# Binding the strand edges of a bacterial NHR domain-containing protein

Exposed β-strands pose a double chemical problem: their backbones need hydrogen-bond partners, while their side chains mix nonpolar patches with charges. The site on this target, a bacterial NHR domain-containing protein, presents both to a 72-residue minibinder.

Target sequence: MSNPEPAQNLFARPLELPQLLSVQSQAIVSRILVKHPSGSITLFAFDEGQSVEEHTAPFDAMIHVLEGEAEVSIAGEWHLVRAGEAILLPANVPHAIRAPKAFKMVLVMLRRPSQ

Starting binder: ERRVRRYQIVPVVLDVDEETDTFVYRPRPGARLVAVPFDNDIYLAAYDPDDGVPPEVYALRLREILALRRRR

Predicted starting complex, target first:
């Protein structure tokens, strides 16, 4: 019997999150830590100049910047999010992310209960 | 042993490390990245605004590639 799911090897121990991935040249890197139908926890590393265009998603989300700083647009208003800070994104509100400098973040997404 | 698989989803090169669920998206110059939600997931899709192909087409190609990966 093998354990084909390396991400489960991260449970039940302290993690240095920024060390789990690296910024790569001209790239966005993502690493999924936990993924369930109700939500997910994912790490991202953005190289300088990378961006994700404005979009909506049916999740409440938290962006928590671990290193560097990110610019996050919510409903057309830009926010600078520095290392150690987080910003909450309400479901179904347009948002965008850009990297004027390289940065790392945690994204937590939660699906709202049906209603 | 580590296994890294490379996929070319024009206009992006996507490297996937199956053991760590790590994805490296390298859009080519001029391409843009957008998040496309499917069901309970969000996928990063790259598209080139100059080629007239909507980003949903590239997101579907990514979804198909990830589905084939799981069937191995």
């Amino acid at each position: 019997m093998s354990n084909p799911e390396p991400a489960q090897n991260l449970f039940a121990r302290p993690l240095e999150l920024p060390q789990l991935l690296s910024v790569q040249s001209q790239a966005i890197v993502s690493r999924i830590l936990v993924k369930h139908p109700s939500g997910s926890i994912t790490l991202f590393a953005f190289d300088e100049g990378q961006s994700v265009e404005e979009h909506t998603a049916p999740f409440d989300a938290m962006i928590h910047v671990l290193e560097g700083e990110a610019e996050v647009s919510i409903a057309g208003e830009w926010h600078l999010v520095r290392a150690g800070e987080a910003i909450l994104l309400p479901a179904n509100v347009p948002h965008a992310i850009r990297a004027p400098k390289a940065f790392k973040m945690v994204l937590v997404m939660l699906r709202r209960p049906s209603q | 042993e580590r296994r890294v698989r490379r996929y070319q989803i024009v206009p992006v090169v996507l490297d996937v490390d199956e053991e760590t669920d790590t994805f490296v998206y390298r859009p080519r110059p001029g391409a843009r990245l957008v998040a496309v939600p499917f069901d309970n997931d969000i996928y990063l899709a790259a598209y080139d605004p100059d080629d007239g192909v909507p980003p949903e087409v590239y997101a579907l190609r990514l979804r198909e590639i990830l589905a084939l990966r799981r069937r191995r």

At the start, binder strand 3 pairs with the backbone of target I28, S30 and I32, while strands 4 and 5 meet target V52, E53, H55 and M109. Residues below belong to the binder unless marked as the target's. Each design is built from and compared with the reference, the best design so far. All structures and binding changes are computational predictions, not experimental observations.

## Design 1

Y25→W leaves predicted affinity about the same. This strand 3 residue keeps its backbone hydrogen bond to target I28, and the larger ring now also leans against that residue, with no evident benefit. The start remains the reference.

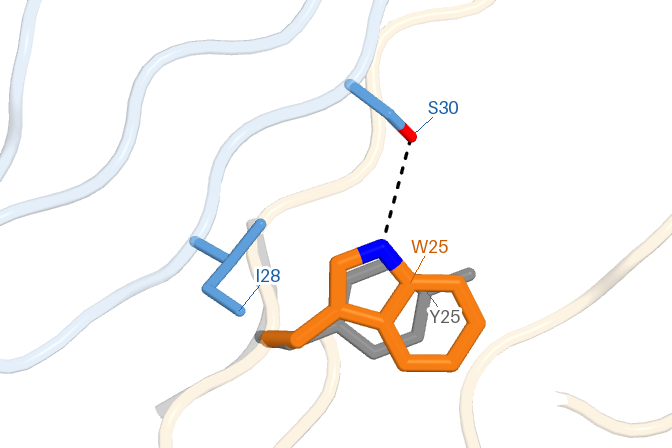
Y25→W beside target I28 and S30, with the old side chain gray, the new one orange and target residues blue. Only one of the repeated predictions is pictured each time, with dashes for its possible hydrogen bonds; the text follows the consensus of the predictions, so the two can differ.

## Design 2

N40→D is predicted to make little difference and is not kept. This loop residue loses contact with target P37 but still hydrogen-bonds to target R111, now through its backbone. The added negative charge forms no salt bridge here.

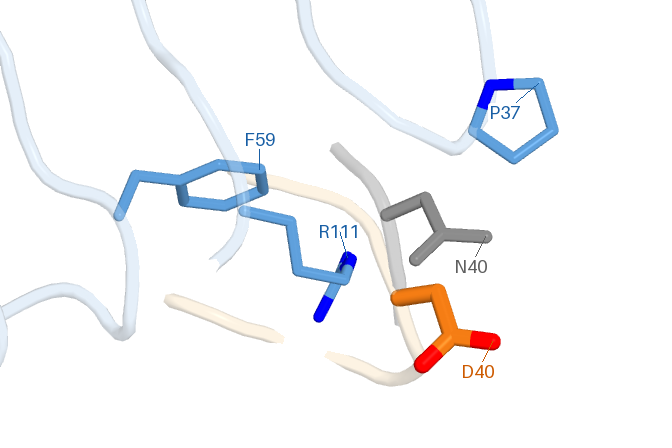
N40→D with target P37, F59 and R111.

## Design 3

With E19→N + D39→E + L44→V, predicted affinity falls. Loop position 19 only grazes target P6, and position 39 has no stable partner, before or after. On strand 5, L44 rests against target I28 and V52, whereas the shorter valine holds neither. That lost nonpolar contact is the likeliest cause, although it is not tested alone.

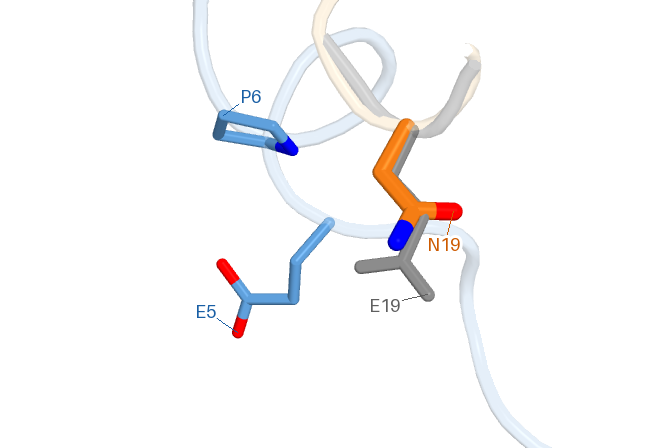
E19→N near target E5 and P6.

## Design 4

V10→G + I42→V is predicted to bind far more tightly and becomes the reference. On strand 5, V42 keeps the contact with target M109 and adds target F59, while Y47 loses its hydrogen bond to target E53. Loop position 10 has no lasting target contact in either form. Glycine might relax that loop, but the contacts neither explain so large a gain nor divide the credit.

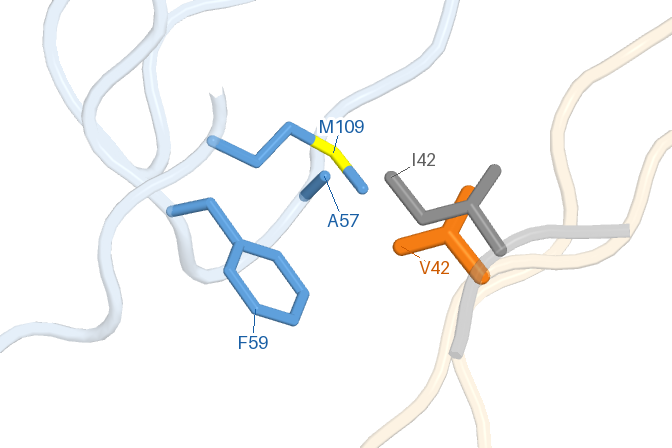
I42→V among target A57, F59 and M109.

## Design 5

D21→L + R32→P is predicted to impair binding severely. In the reference, D21 pairs with the backbone of target I32, and R32 forms a salt bridge with target E53. The variant cannot be placed reliably, so its contacts are unknown. Proline removes both a charge and a backbone NH, and may distort strand 4; the leucine could also contribute.

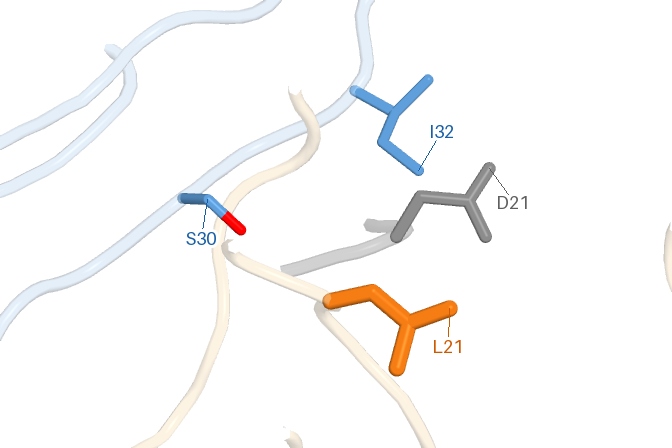
D21→L laid onto the earlier pose, beside target S30 and I32.

## Design 6

Predicted affinity falls sharply with P27→E + A35→L + N40→I. Position 27 stays peripheral, but position 35 moves from target H55 to I28, and position 40 trades hydrogen bonds with target R111 for contact with target I28 and F44. The binder shifts, breaking the salt bridge from R32 to target E53. The new nonpolar side chains may favor a different placement at the expense of polar contacts.

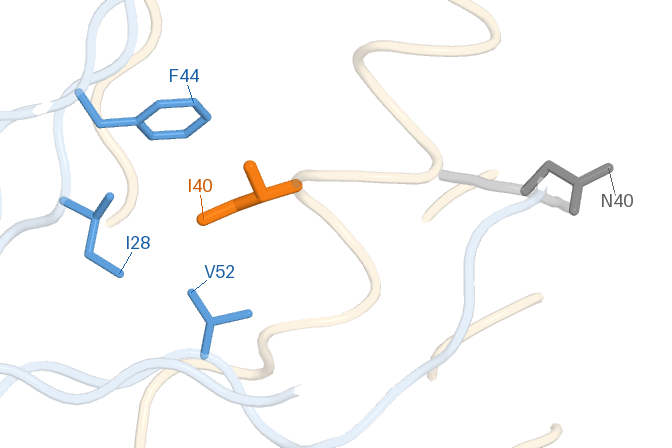
N40→I with target I28, F44 and V52, the old binder laid onto the new pose.

## Design 7

T20→E + N40→D leaves predicted binding essentially unchanged and is not carried forward. Both loop residues gain salt bridges, E20 with target R31 and D40 with target R111. The cost of stripping water from these charges may offset their attraction.

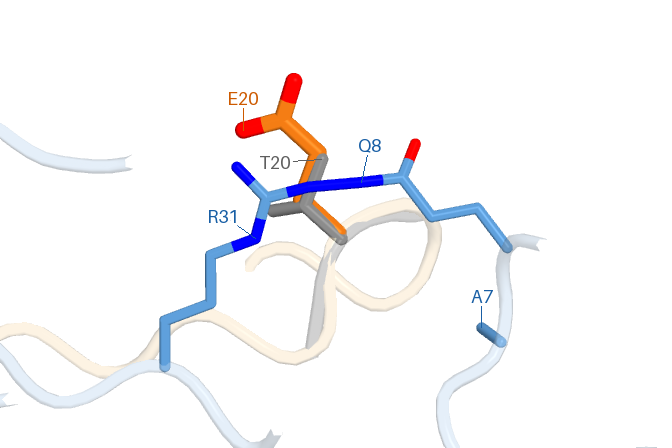
T20→E near target A7, Q8 and R31.

## Design 8

T22→Y + F23→V + L33→R is predicted to bind much more weakly. In a shifted pose, Y22 reaches target P4, L21, V29 and R31, but V23 loses the phenylalanine's contact with target I32. On strand 4, R33 gives up both the leucine's packing against target I28 and its backbone bond to target E53. These losses plausibly outweigh whatever the tyrosine adds.

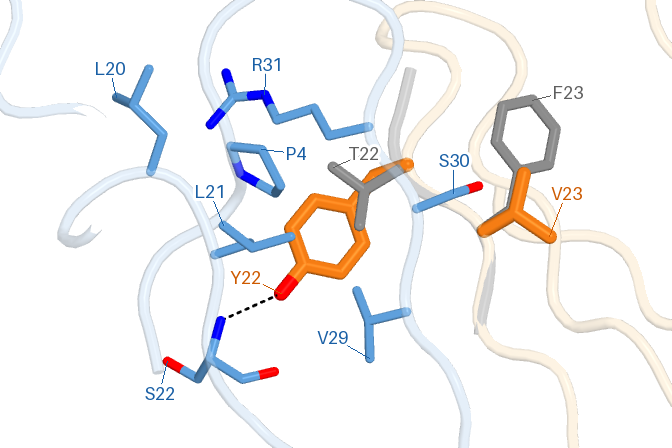
T22→Y + F23→V with target P4, L21, S22, V29, S30 and R31.

## Design 9

P27→L + A35→L + L44→R is predicted to bind worse. Position 27 remains marginal, and L35 keeps the alanine's contact with target H55. Position 44 switches from target V52 to target F44. Placing a charge in these nonpolar surroundings is a plausible penalty, though the other mutations may share responsibility.

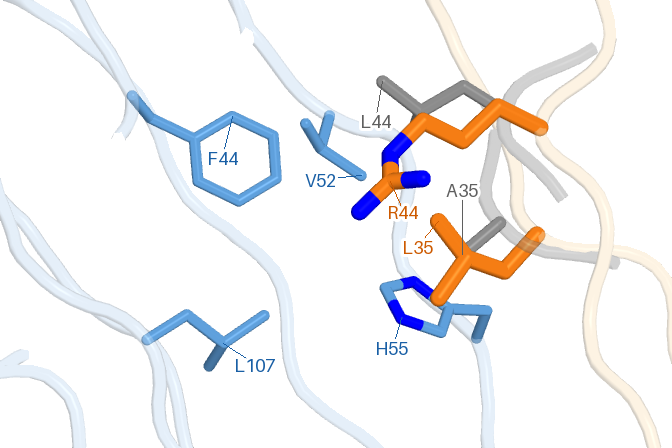
A35→L + L44→R with target F44, V52, H55 and L107.

## Design 10

R26→P + L33→M + R72→K brings a large fall in predicted affinity. P26 loses the arginine's hydrogen bond to target Q24 and may bend strand 3. M33 retains the leucine's contacts and adds target S51 and V52, but neighboring V34 loses target E53. Position 72 has no stable target contact. Either interface mutation could be responsible.

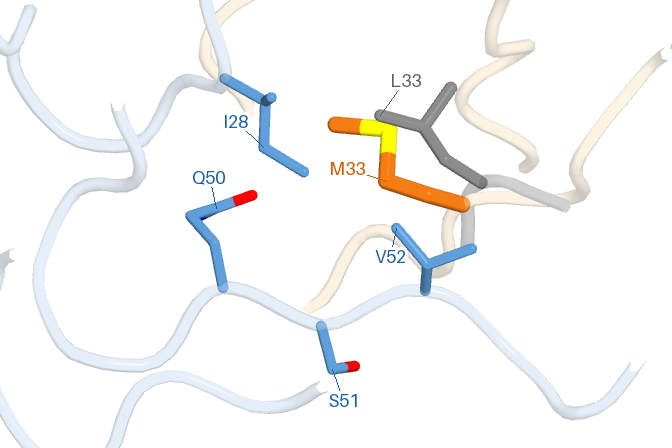
L33→M among target I28, Q50, S51 and V52.

## Design 11

T20→N + T22→D is predicted to impair binding. N20 meets target R31 as threonine does, and D22 turns a glancing contact into a salt bridge with that arginine. The contacts do not explain the loss. One possibility is that aspartate suits strand 3 less well than β-branched threonine.

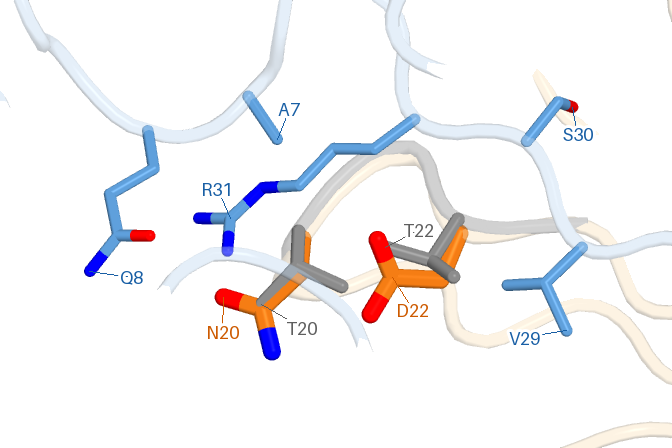
T20→N + T22→D near target A7, Q8, V29, S30 and R31.

## Design 12

With Y25→F + R32→K, predicted affinity holds roughly level, and the reference stands. F25 keeps the backbone bond to target I28, while K32 still touches target E53 but without a salt bridge. Neither the tyrosine hydroxyl nor that ion pair appears essential.

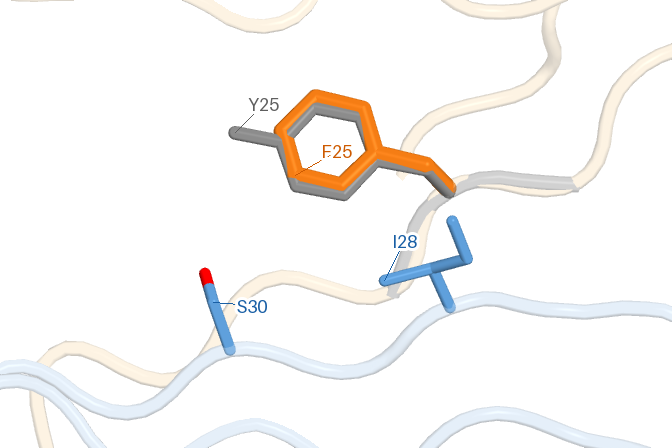
Y25→F beside target I28 and S30.

## Design 13

D41→S is predicted to improve binding and gives the new reference. On strand 5, serine replaces the aspartate's salt bridge to target K35 with simple packing, and D39 takes over the bridge. N40 gains a backbone hydrogen bond to target S40 and Y43 reaches target I32, although V42 loses target F59. A small neutral residue seems to let its neighbors settle more favorably.

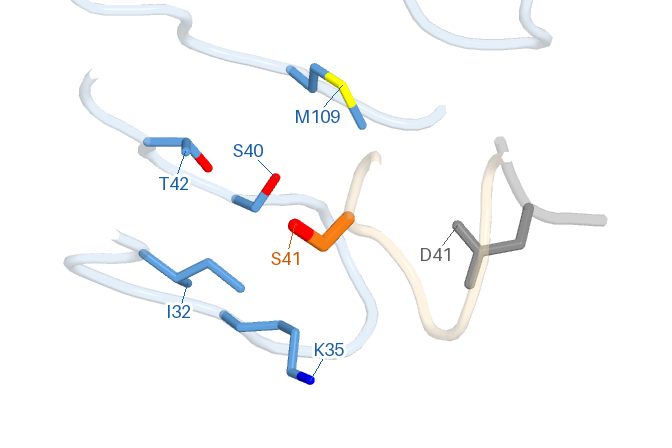
D41→S with target I32, K35, S40, T42 and M109, the old binder laid onto the new pose.

## Design 14

T20→H + Y25→E + N40→T is predicted to bind far worse. Positions 20 and 25 keep their contacts with target R31 and I28, respectively. T40 gains target H36, G39 and F59 but loses the hydrogen bond to target R111, which now bonds to the D39 backbone. These exchanges do not clearly explain the drop; a glutamate in place of a ring near nonpolar target I28 may be costly.

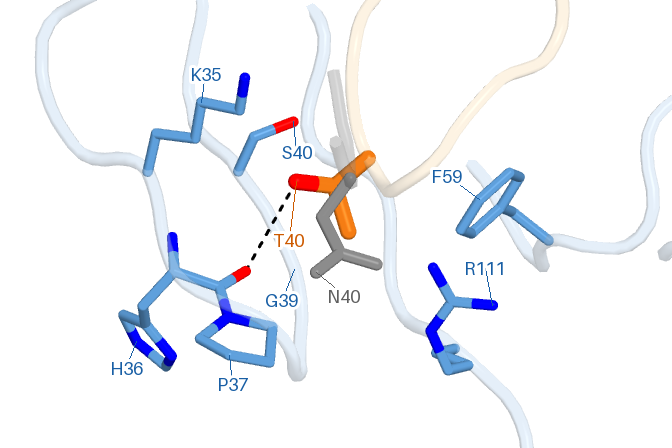
N40→T with target H36, P37, G39, S40, F59 and R111.

## Design 15

Predicted affinity falls steeply with L33→K + Y43→W. The binder shifts, and position 33 leaves target I28 and E53 for target G49. W43 loses the tyrosine's contact with target I32. As in design 8, a positive charge at position 33 accompanies lost backbone pairing, suggesting that a nonpolar side chain helps seat strand 4.

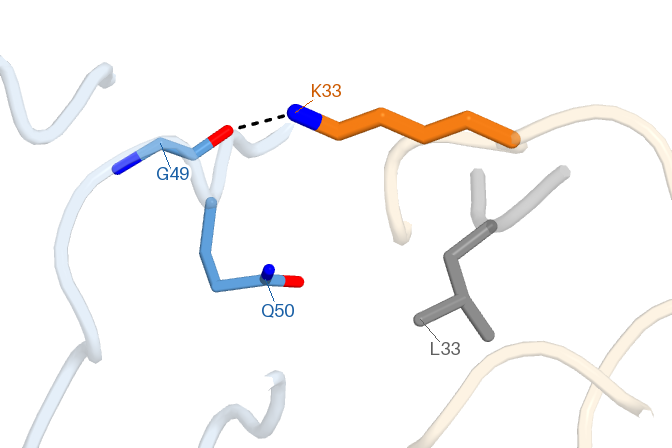
L33→K near target G49 and Q50, the old binder laid onto the new pose.

## Design 16

A35→P + S41→T has little effect on predicted binding and is not kept. P35 retains target H55 and adds target V52, while position 41 turns from target K35 to target I32. Both sites appear to tolerate these compact replacements, at least together.

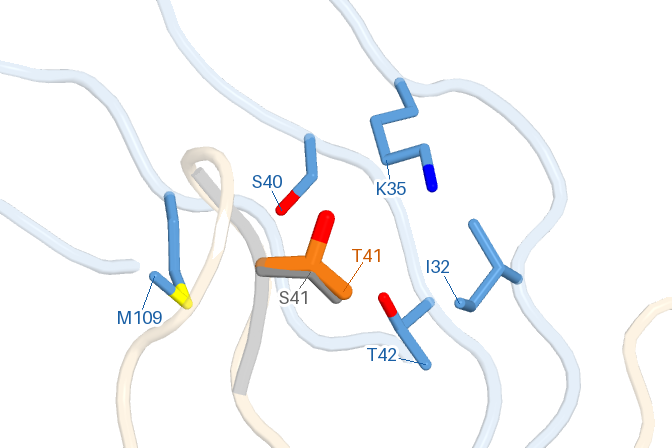
S41→T with target I32, K35, S40, T42 and M109.

## Design 17

V42→I leaves predicted affinity about where it is, so the reference keeps valine. Either side chain lies against target M109. Nearby, N40 gains a hydrogen bond to the backbone of target H36, and S41 loses target K35. This neutral reversal hints that G10 matters more in design 4, although position 41 has since changed.

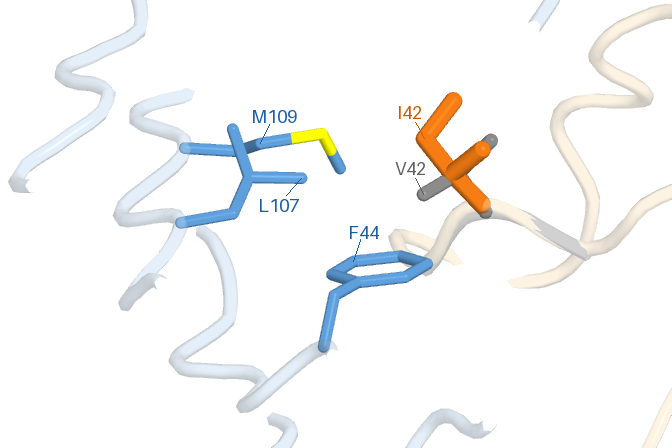
V42→I beside target F44, L107 and M109.

## Design 18

With V12→L + E18→D + V42→I, predicted affinity rises, and all three are kept. I42 still meets target M109, and Y47 gains packing and a hydrogen bond with target E53. Neither position 12 on strand 2 nor loop position 18 holds a target contact, before or after. Since V42→I alone is neutral, the gain probably involves one or both of the others, perhaps acting through the binder's fold.

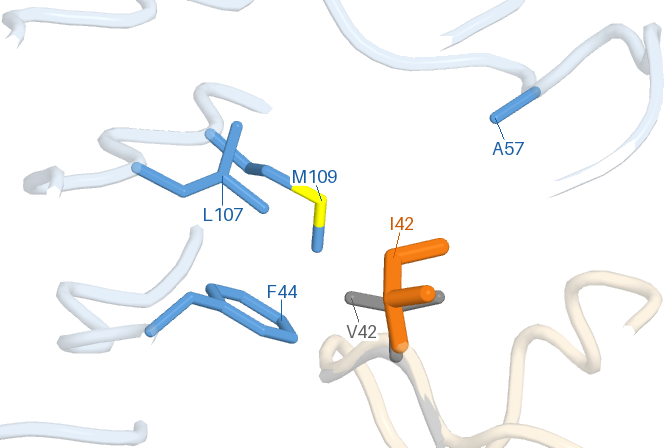
V42→I with target F44, A57, L107 and M109.

## What this target wants

The best design overall is design 18: ERRVRRYQIGPLVLDVDDETDTFVYRPRPGARLVAVPFDNSIYLAAYDPDDGVPPEVYALRLREILALRRRR

It differs from the start by V10→G + V12→L + E18→D + D41→S and is predicted to bind far more tightly, with a confidently modelled interface.

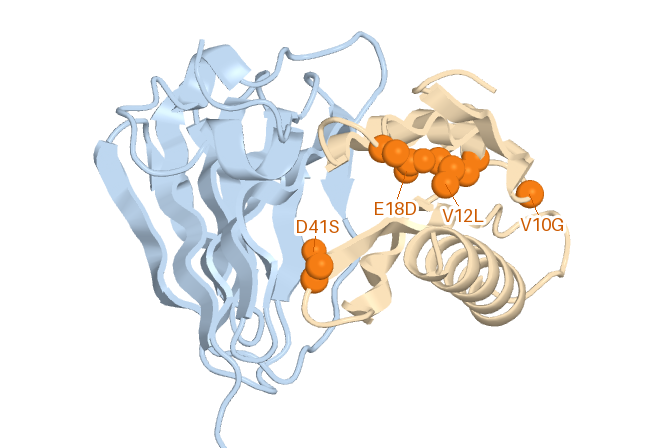
The final complex, with the target pale blue, the binder pale orange and side chains that differ from the start as orange spheres.

The predictions favor intact backbone pairing: D21, F23 and Y25 with target I32, S30 and I28, and L33 with target E53. Around it they favor nonpolar side chains, with F23 against target I32, leucines at 33 and 44 over the patch formed by target I28 and V52, and valine or isoleucine at 42 against target M109. Position 25 accepts any of the aromatic rings tried.

At the polar rim, they favor arginine at 26 near target Q24, arginine or lysine at 32 near target E53, and asparagine or aspartate at 40 near target R111. A small neutral residue suits position 41, with D39 pairing with target K35. G10, L12 and D18 accompany predicted gains without steady contacts of their own.

The changes to avoid, each inferred from combined mutations, are positive charges at 33 or 44, a shortened side chain at 44, proline at 26 or 32, acids at 22 or 25, and a nonpolar residue at 40. Extra salt bridges alone are not enough to raise predicted affinity.